User: The target is a calponin-homology (CH) domain-containing protein from Euteleostomi.

Target sequence: MRLTDKTISTSLPVVDLIDAIQPGSINYDLVKTGSLSDEDKHENAKYAVSMARRIGARVYALPDDLVEVKPKMVMTVFACLMGRGMKV

Starting nanobody, numbered sequentially: QVQLAETGGGLVQPGGARTLSCAASESSFIILAMGWYRQAPGKPRELVAEILRGKGKYYGDSLKGRFTISRDNAANTVNLQMNNLAPEDTALYYCNAWVLYNLDLDQYWGQGTQVTVSS

Predicted structure:
């Protein structure tokens, strides 16, 4: 069960989940959208992992794991964030 | 559990336009993405459009820019504006949502609304 790989590789679903857990935590001016280059995807992924950790999720995934859509790593990121959200 | 209700299907003449709407039932769930898929007889279900909670819209390759997706997060409603419809757009259109529930991210589907394009 997953979003499309194209969508996941942008890290936007992860960023959106972080904002849903802690509203206002994401600065969307820093988040790139539209037709993304590989560099844009990596910048989004770096931001997503950094912000997940800042709100207290113990994420071990690397930005490249999100960009390359490694299934187990992507699922652990969602699980870590959901576990953090459930405790709030 | 989330229920998705599609509206807006029906018979349309070639070149016509139509807006599909889908509303998710009220819930405390987090809906990360909503979108539309379609299935024509004898074909696999294909992505039409997907829109994320924050930013991001994605369209299936076959649409040629004729469709626009939009979302009202407060109302948990997604809309699909379809323009310049052609017979190949005839299909059962399904609303779809990716929902966080009880630590699981699961996909939910509506029952579908038929769009038929014929002269």
């Amino acid at each position: 069960m997953r979003l499309t790989d194209k969508t996941i590789s942008t890290s936007l679903p992860v960023v959106d989940l972080i904002d849903a857990i802690q509203p206002g935590s994401i600065n969307y001016d820093l988040v790139k959208t539209g037709s993304l280059s590989d560099e844009d995807k990596h910048e989004n992924a770096k931001y997503a992992v950094s912000m997940a950790r800042r709100i207290g999720a113990r994420v071990y995934a690397l930005p490249d794991d999100l960009v390359e859509v490694k299934p187990k790593m992507v699922m652990t990121v969602f699980a870590c964030l959901m576990g953090r959200g459930m405790k709030v | 559990q989330v229920q998705l209700a599609e509206t807006g299907g029906g018979l349309v003449q070639p070149g016509g336009a139509r807006t599909l709407s889908c509303a998710a039932s009220e819930s405390s769930f987090i809906i990360l993405a909503m979108g539309w898929y379609r299935q024509a007889p004898g074909k696999p279900r294909e992505l039409v459009a997907e829109i994320l909670r924050g930013k991001g819209k994605y369209y299936g390759d076959s649409l040629k820019g004729r469709f626009t997706i939009s979302r009202d997060n407060a109302a948990n409603t997604v809309n699909l504006q379809m323009n310049n419809l052609a017979p190949e757009d005839t299909a059962l259109y399904y609303c779809n949502a990716w929902v966080l529930y009880n630590l699981d991210l699961d996909q939910y589907w509506g029952q579908g609304t038929q769009v038929t394009v014929s002269s």

Advisor: All structures and outcomes here are model predictions, not experimental measurements.

User: In the nanobody's CDR2, Leu52 rests on target Thr7 and Leu12, while Tyr58 grazes both and Thr10. How would binding shift with Leu52Ala/Tyr58Lys?

Advisor: It would likely weaken, and no reliable pose emerges. Shrinking one side chain and charging the other may leave the Leu12 patch poorly covered.

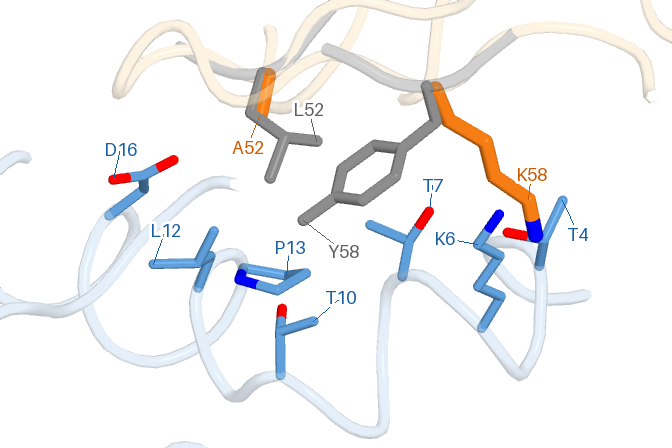
Leu52Ala/Tyr58Lys laid onto the earlier pose near target Thr7, Thr10 and Leu12, with old side chains gray, new ones orange and target residues blue. Each close-up shows one of several predicted models, with close polar atoms joined by dashes; only those that persist from model to model count as bonds in the text.

User: Gln107 in CDR3 has no lasting target contact. Does Gln107Glu leave affinity intact?

Advisor: Yes, predicted affinity is about the same. Glu107 finds no steady partner either, though binder Leu105 picks up target Met1. The swap is not kept.

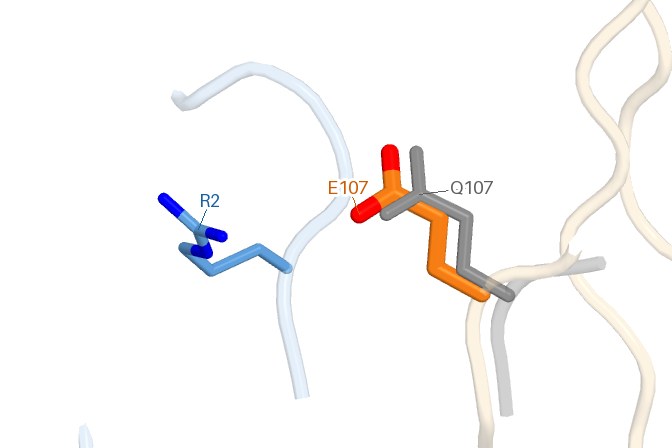
Gln107Glu with target Arg2.

User: In CDR2, Glu50 hydrogen-bonds to target Thr7, and Gly54's backbone to target Asp16. Is binding lost with Glu50Pro/Gly54Gln?

Advisor: Yes, predicted binding declines, and the placement becomes uncertain. Proline cannot make that side-chain bond and may distort the strand, though Gln54 could also contribute.

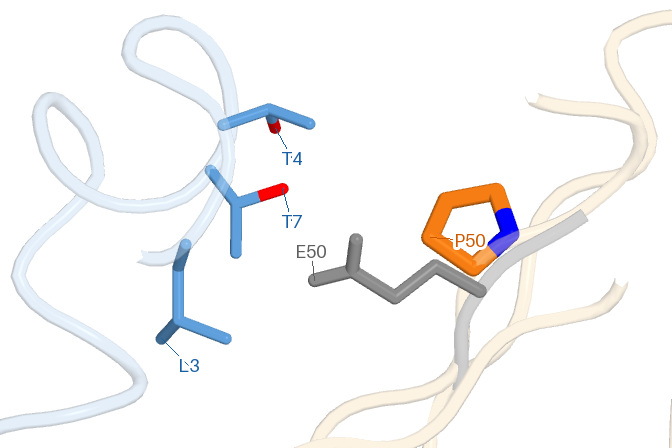
Glu50Pro laid onto the earlier pose near target Leu3, Thr4 and Thr7.

User: Leu32 in CDR1 lies against target Leu17, while Asp104 in CDR3 has no stable contact. Characterise the outcome of Leu32Glu/Asp104Asn.

Advisor: Impaired binding is predicted, without a dependable pose. Burying a charge against a leucine is the likelier problem, although neither swap appears alone.

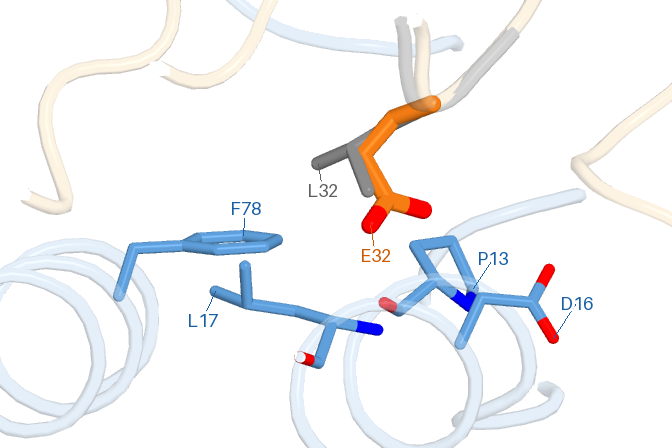
Leu32Glu laid onto the earlier pose near target Pro13, Asp16, Leu17 and Phe78.

User: In CDR3, Leu105 leans on target Phe78, and Asp106 touches nothing consistently. How would binding shift with Leu105Gln/Asp106Gly?

Advisor: It would probably not shift. Gln105 only brushes Phe78, Gly106 gains no partner, and binder Trp98 loses target Met1. The leucine's contact seems dispensable here, but the starting nanobody remains the working design.

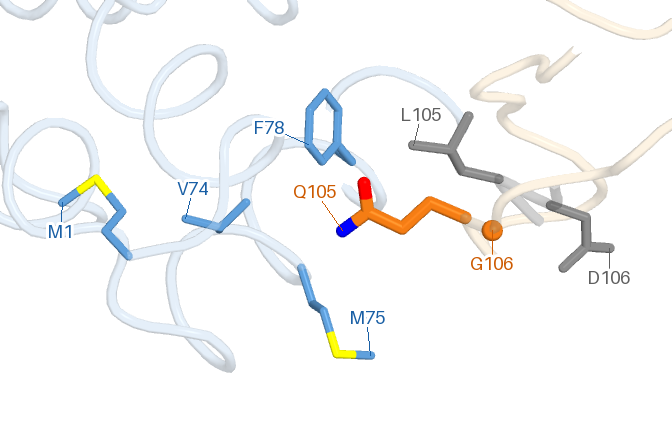
Leu105Gln/Asp106Gly with target Met1, Val74, Met75 and Phe78.

User: Beside Leu52, which covers target Thr7 and Leu12, binder Arg53 lies over target Asp16 and Ala20. It also hydrogen-bonds to Asp16's backbone and forms a salt bridge with Asp19. Does Leu52Tyr/Arg53Gln leave affinity intact?

Advisor: No, predicted affinity drops, and no pose is convincing. Glutamine gives up arginine's charge and reach, while tyrosine may crowd the site.

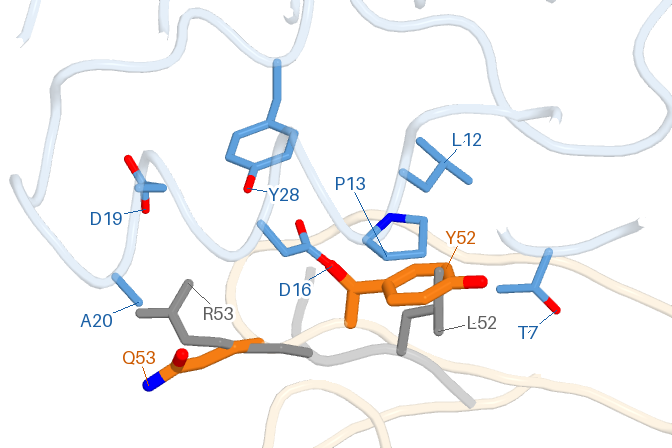
Leu52Tyr/Arg53Gln with target Thr7, Leu12, Asp16, Asp19 and Ala20.

User: Ile30 in CDR1 touches target Ala20, and Leu100 in CDR3 sits against target Leu17 and Met82. Is binding lost with Ile30Val/Leu100Arg?

Advisor: Yes, it is expected to decline, with no trustworthy pose. Arginine probably suits that greasy surface poorly, though the shorter valine may also cost something.

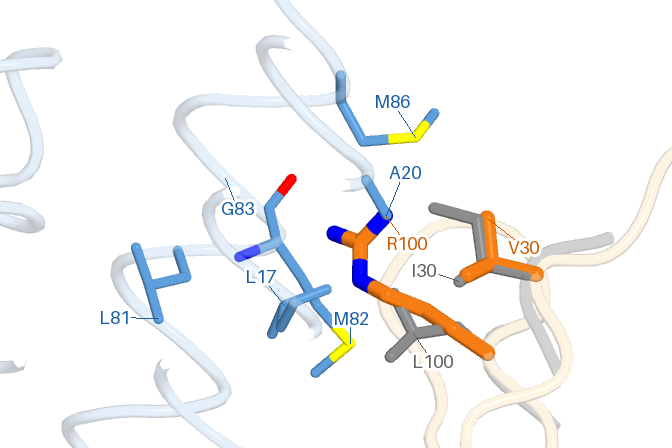
Ile30Val/Leu100Arg laid onto the earlier pose near target Leu17, Ala20 and Met82.

User: In CDR3, Trp98 covers target Met1, Arg2 and Leu3, while Leu100 meets target Leu17 and Met82. Characterise the outcome of Trp98Leu/Leu100Ile.

Advisor: Improved binding is predicted, and this becomes the working design. Leu98 contacts target Pro13, and Ile100 meets Phe78 and Met82. Binder Leu32, Tyr37 and Tyr58 gain target Pro13, Leu3 and Gly34 respectively, while Leu52 loses Thr7. Compact hydrophobic side chains may seat better against the helices, but the credit belongs to the pair.

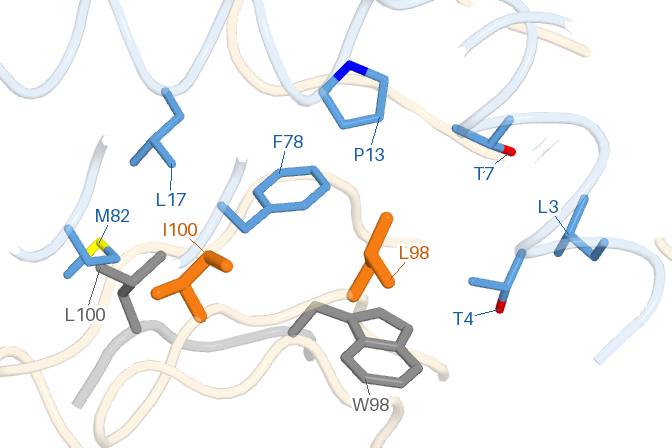
Trp98Leu/Leu100Ile with target Leu3, Pro13, Leu17, Phe78 and Met82.

User: Binder Tyr58 now touches target Gly34 and hydrogen-bonds to its backbone. How would binding shift with Tyr58Phe?

Advisor: It would probably strengthen, so this is the new working design. The pose moves, placing Phe58 against target Lys6, Thr7, Thr10 and Leu12. Binder Leu52 regains Thr7 and adds Pro13, while Leu98 trades Pro13 for Leu3. Without its hydroxyl, the ring may settle more easily on this helix.

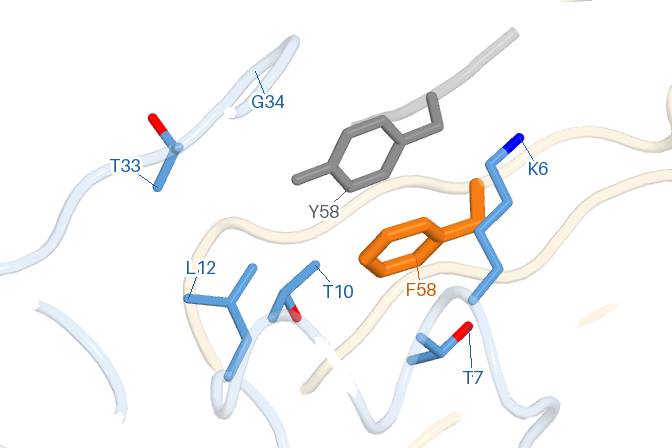
Tyr58Phe with target Lys6, Thr7, Thr10, Leu12 and Gly34.

User: Binder Gly54 keeps its backbone bond to target Asp16, and Ile100 now lies on target Leu17 and Met82. Does Gly54Glu/Ile100Tyr leave affinity intact?

Advisor: No, predicted affinity drops sharply, with no reliable pose. Glutamate may be repelled by target Asp16 and Asp19, and tyrosine may be too bulky for the hydrophobic patch.

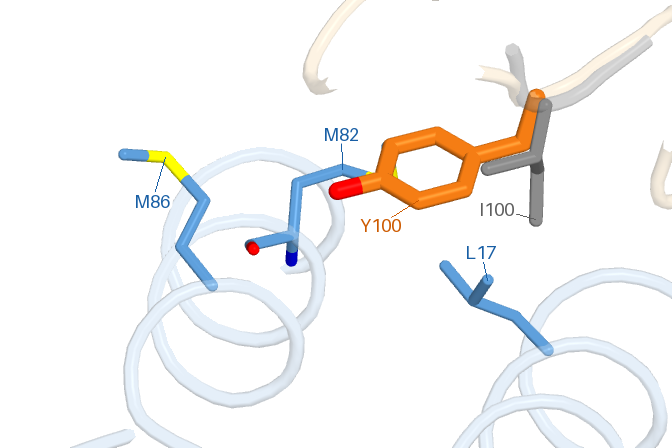
Ile100Tyr laid onto the earlier pose near target Leu17, Met82 and Met86.

User: Binder Phe58 covers target Lys6, Thr7, Thr10 and Leu12, and Gln107 now hydrogen-bonds to the backbone of target Met1. Is binding lost with Phe58Pro/Gln107Gly?

Advisor: Yes, modelled binding declines. Pro58 holds no steady contact, and Gly107 just grazes target Thr4. The nanobody shifts, its CDR1 gaining target Phe78 and Met82 while Leu32, Leu52 and Arg53 lose packing against target Leu17, Thr7 and Asp16 respectively. Removing the ring plausibly frees an anchor, though the lost hydrogen bond may matter too.

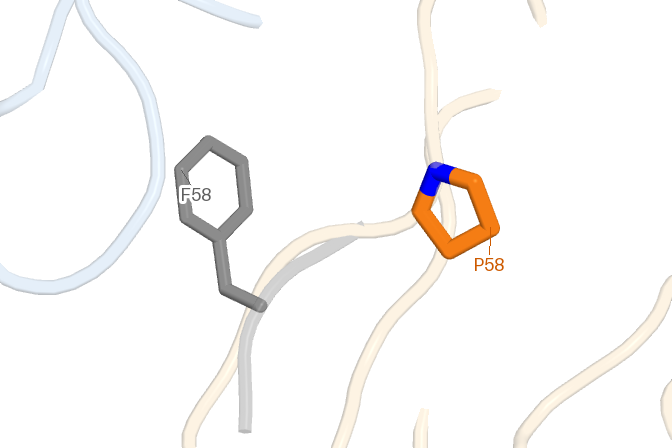
Phe58Pro, with the old binder laid onto the new pose and no target residue near enough to draw.

User: Binder Glu50 hydrogen-bonds to target Thr7, and Leu103 in CDR3 rests on target Gly85 and Met86. Characterise the outcome of Glu50Ile/Leu103Ile.

Advisor: Severely impaired binding is predicted, and the pose is unresolved. Ile50 cannot bond to the threonine's hydroxyl, and Ile103 branches nearer the backbone, which may spoil its fit. Either could be responsible.

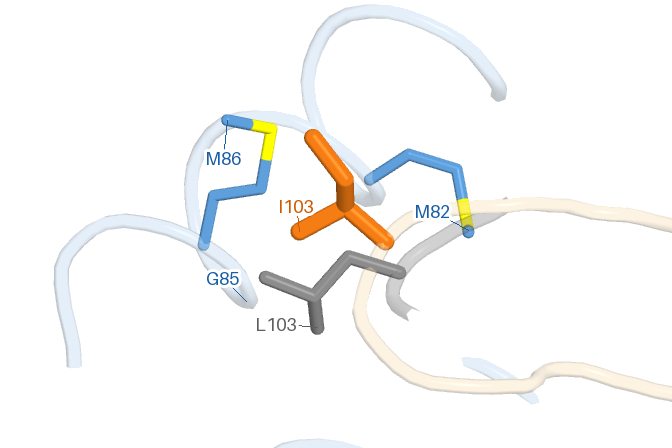
Leu103Ile laid onto the earlier pose near target Met82, Gly85 and Met86.

User: Binder Gly54 meets target Asp16 through a backbone hydrogen bond. How would binding shift with Gly54Tyr alone?

Advisor: It would likely weaken greatly, leaving no credible pose. A large, rigid ring may not fit between this loop and the target.

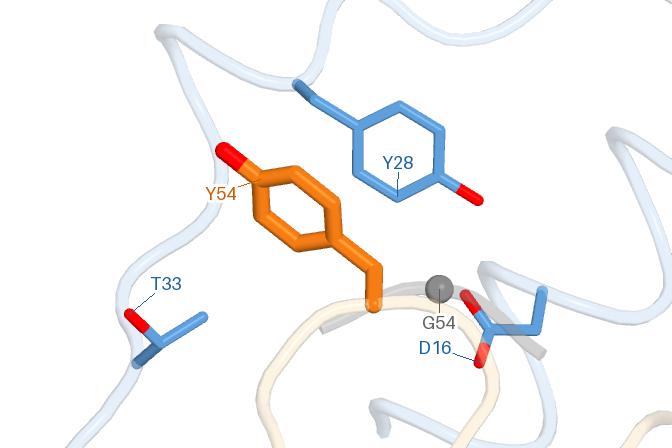
Gly54Tyr with target Asp16, Tyr28 and Thr33.

User: In the working design, Arg53 lies across target Asp16 and Ala20. Does Arg53Asn leave affinity intact?

Advisor: No, predicted affinity falls steeply, and the model finds no firm placement. Short, neutral asparagine probably cannot span that surface or complement its negative charge.

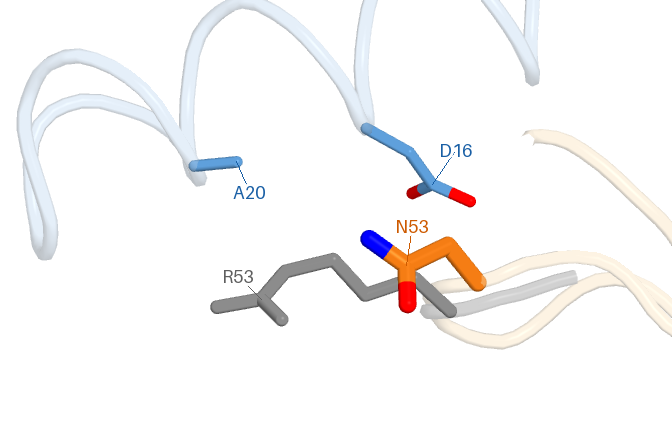
Arg53Asn with target Asp16 and Ala20.

User: Next to Gly54, with its backbone bond to target Asp16, binder Lys55 touches target Thr33. Is binding lost with Gly54Lys/Lys55Ser?

Advisor: No, a gain is predicted, making this the working design. Lys54 keeps the backbone bond, lies against target Asp19 and Tyr28, and forms a salt bridge with Asp19. Ser55 touches target Leu12 and bonds to Asp16 through both backbone and side chain. Binder Arg53 adds a backbone bond to Asp16. In the framework, Leu47 reaches target Thr4 and Asp61 pairs with target Lys6, which Phe58 releases.

A flexible positive side chain beside a small hydrogen-bond donor seems to suit this acidic patch. Position 54 can therefore hold more than glycine, at least with serine next door.

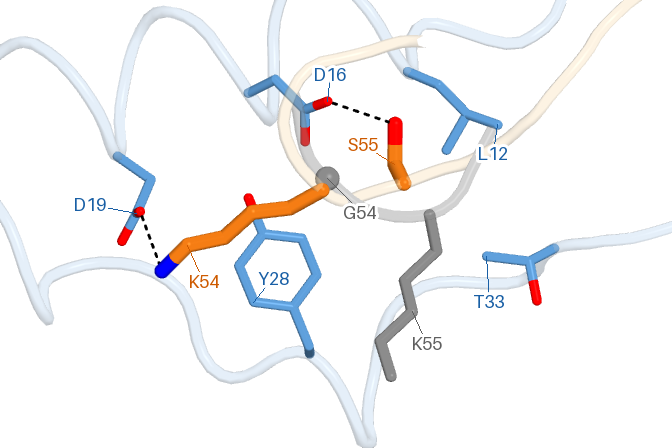
Gly54Lys/Lys55Ser with target Leu12, Asp16, Asp19, Tyr28 and Thr33.

User: Phe29 in CDR1 has no persistent contact, while binder Leu52 sits on target Thr7, Leu12 and Pro13. Characterise the outcome of Phe29Ser/Leu52Tyr.

Advisor: Impaired binding is predicted. Ser29 stays off the target and Tyr52 keeps the same partners, but the pose moves. Binder Leu32 trades target Asp16 for Pro13 and Phe78, and framework contacts with target Arg2 and Thr4 give way to one with Leu3. The larger ring may displace the nanobody, or Phe29 may be needed to support CDR1.

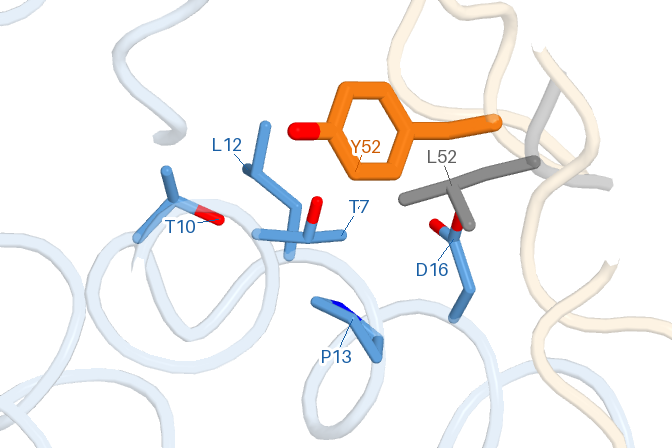
Leu52Tyr with target Thr7, Thr10, Leu12, Pro13 and Asp16.

User: Val99 in CDR3 makes no steady contact with the target. How would binding shift with Val99Ala?

Advisor: It would likely weaken. Ala99 has no steady contact either, yet the pose changes. Binder Leu32 trades target Asp16 for Phe78, and the framework again loses Arg2 and Thr4 while gaining Leu3. Direct contacts at 99 do not explain this, but valine may brace the loop between binder Leu98 and Ile100.

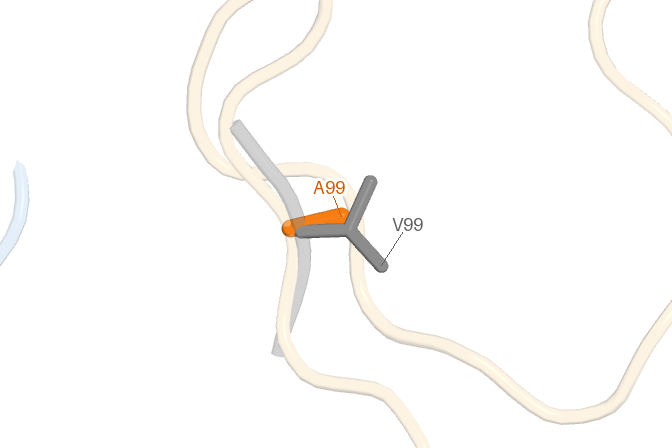
Val99Ala, with the old binder laid onto the new pose and no target residue near enough to draw.

User: Which design comes out best, and what does this target want?

Advisor: The best carries Gly54Lys/Lys55Ser/Tyr58Phe/Trp98Leu/Leu100Ile. It is predicted to bind far better than the start, with a confidently modelled interface.

Final sequence: QVQLAETGGGLVQPGGARTLSCAASESSFIILAMGWYRQAPGKPRELVAEILRKSGKFYGDSLKGRFTISRDNAANTVNLQMNNLAPEDTALYYCNALVIYNLDLDQYWGQGTQVTVSS

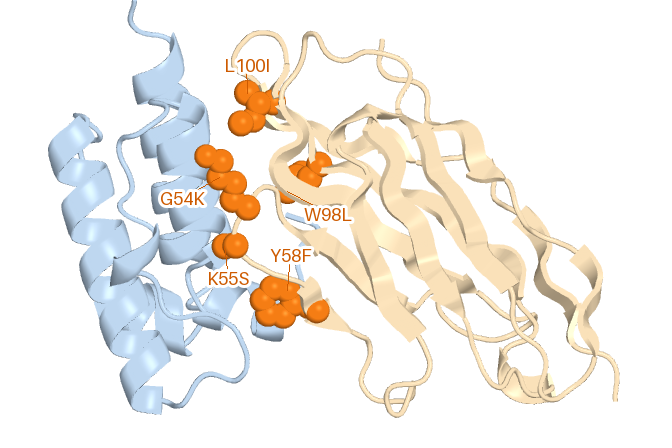
The final complex, with the target pale blue, the binder pale orange and side chains differing from the start as orange spheres.

The predictions favor a CDR2 that answers target Asp16 and Asp19 with long positive side chains at 53 and 54 and a small hydrogen-bonding serine at 55. Beside these, they favor binder Leu52 and Phe58 over the target's Thr7 to Pro13 stretch, with Glu50 retained next to Thr7.

Elsewhere they prefer medium-sized hydrophobic side chains: binder Leu32 and Ile100 on target Leu17, Leu98 on Leu3, and Leu103 on Gly85 and Met86. Binder positions 105 to 107 look more tolerant, while Val99 is worth keeping despite lacking steady contact.

The clearest things to avoid are asparagine at 53, tyrosine at 54 and alanine at 99, each unfavorable alone. Paired swaps also argue, less firmly, against charges facing target Leu17, an acid at 54, tyrosine at 52 or 100, and proline at 50 or 58.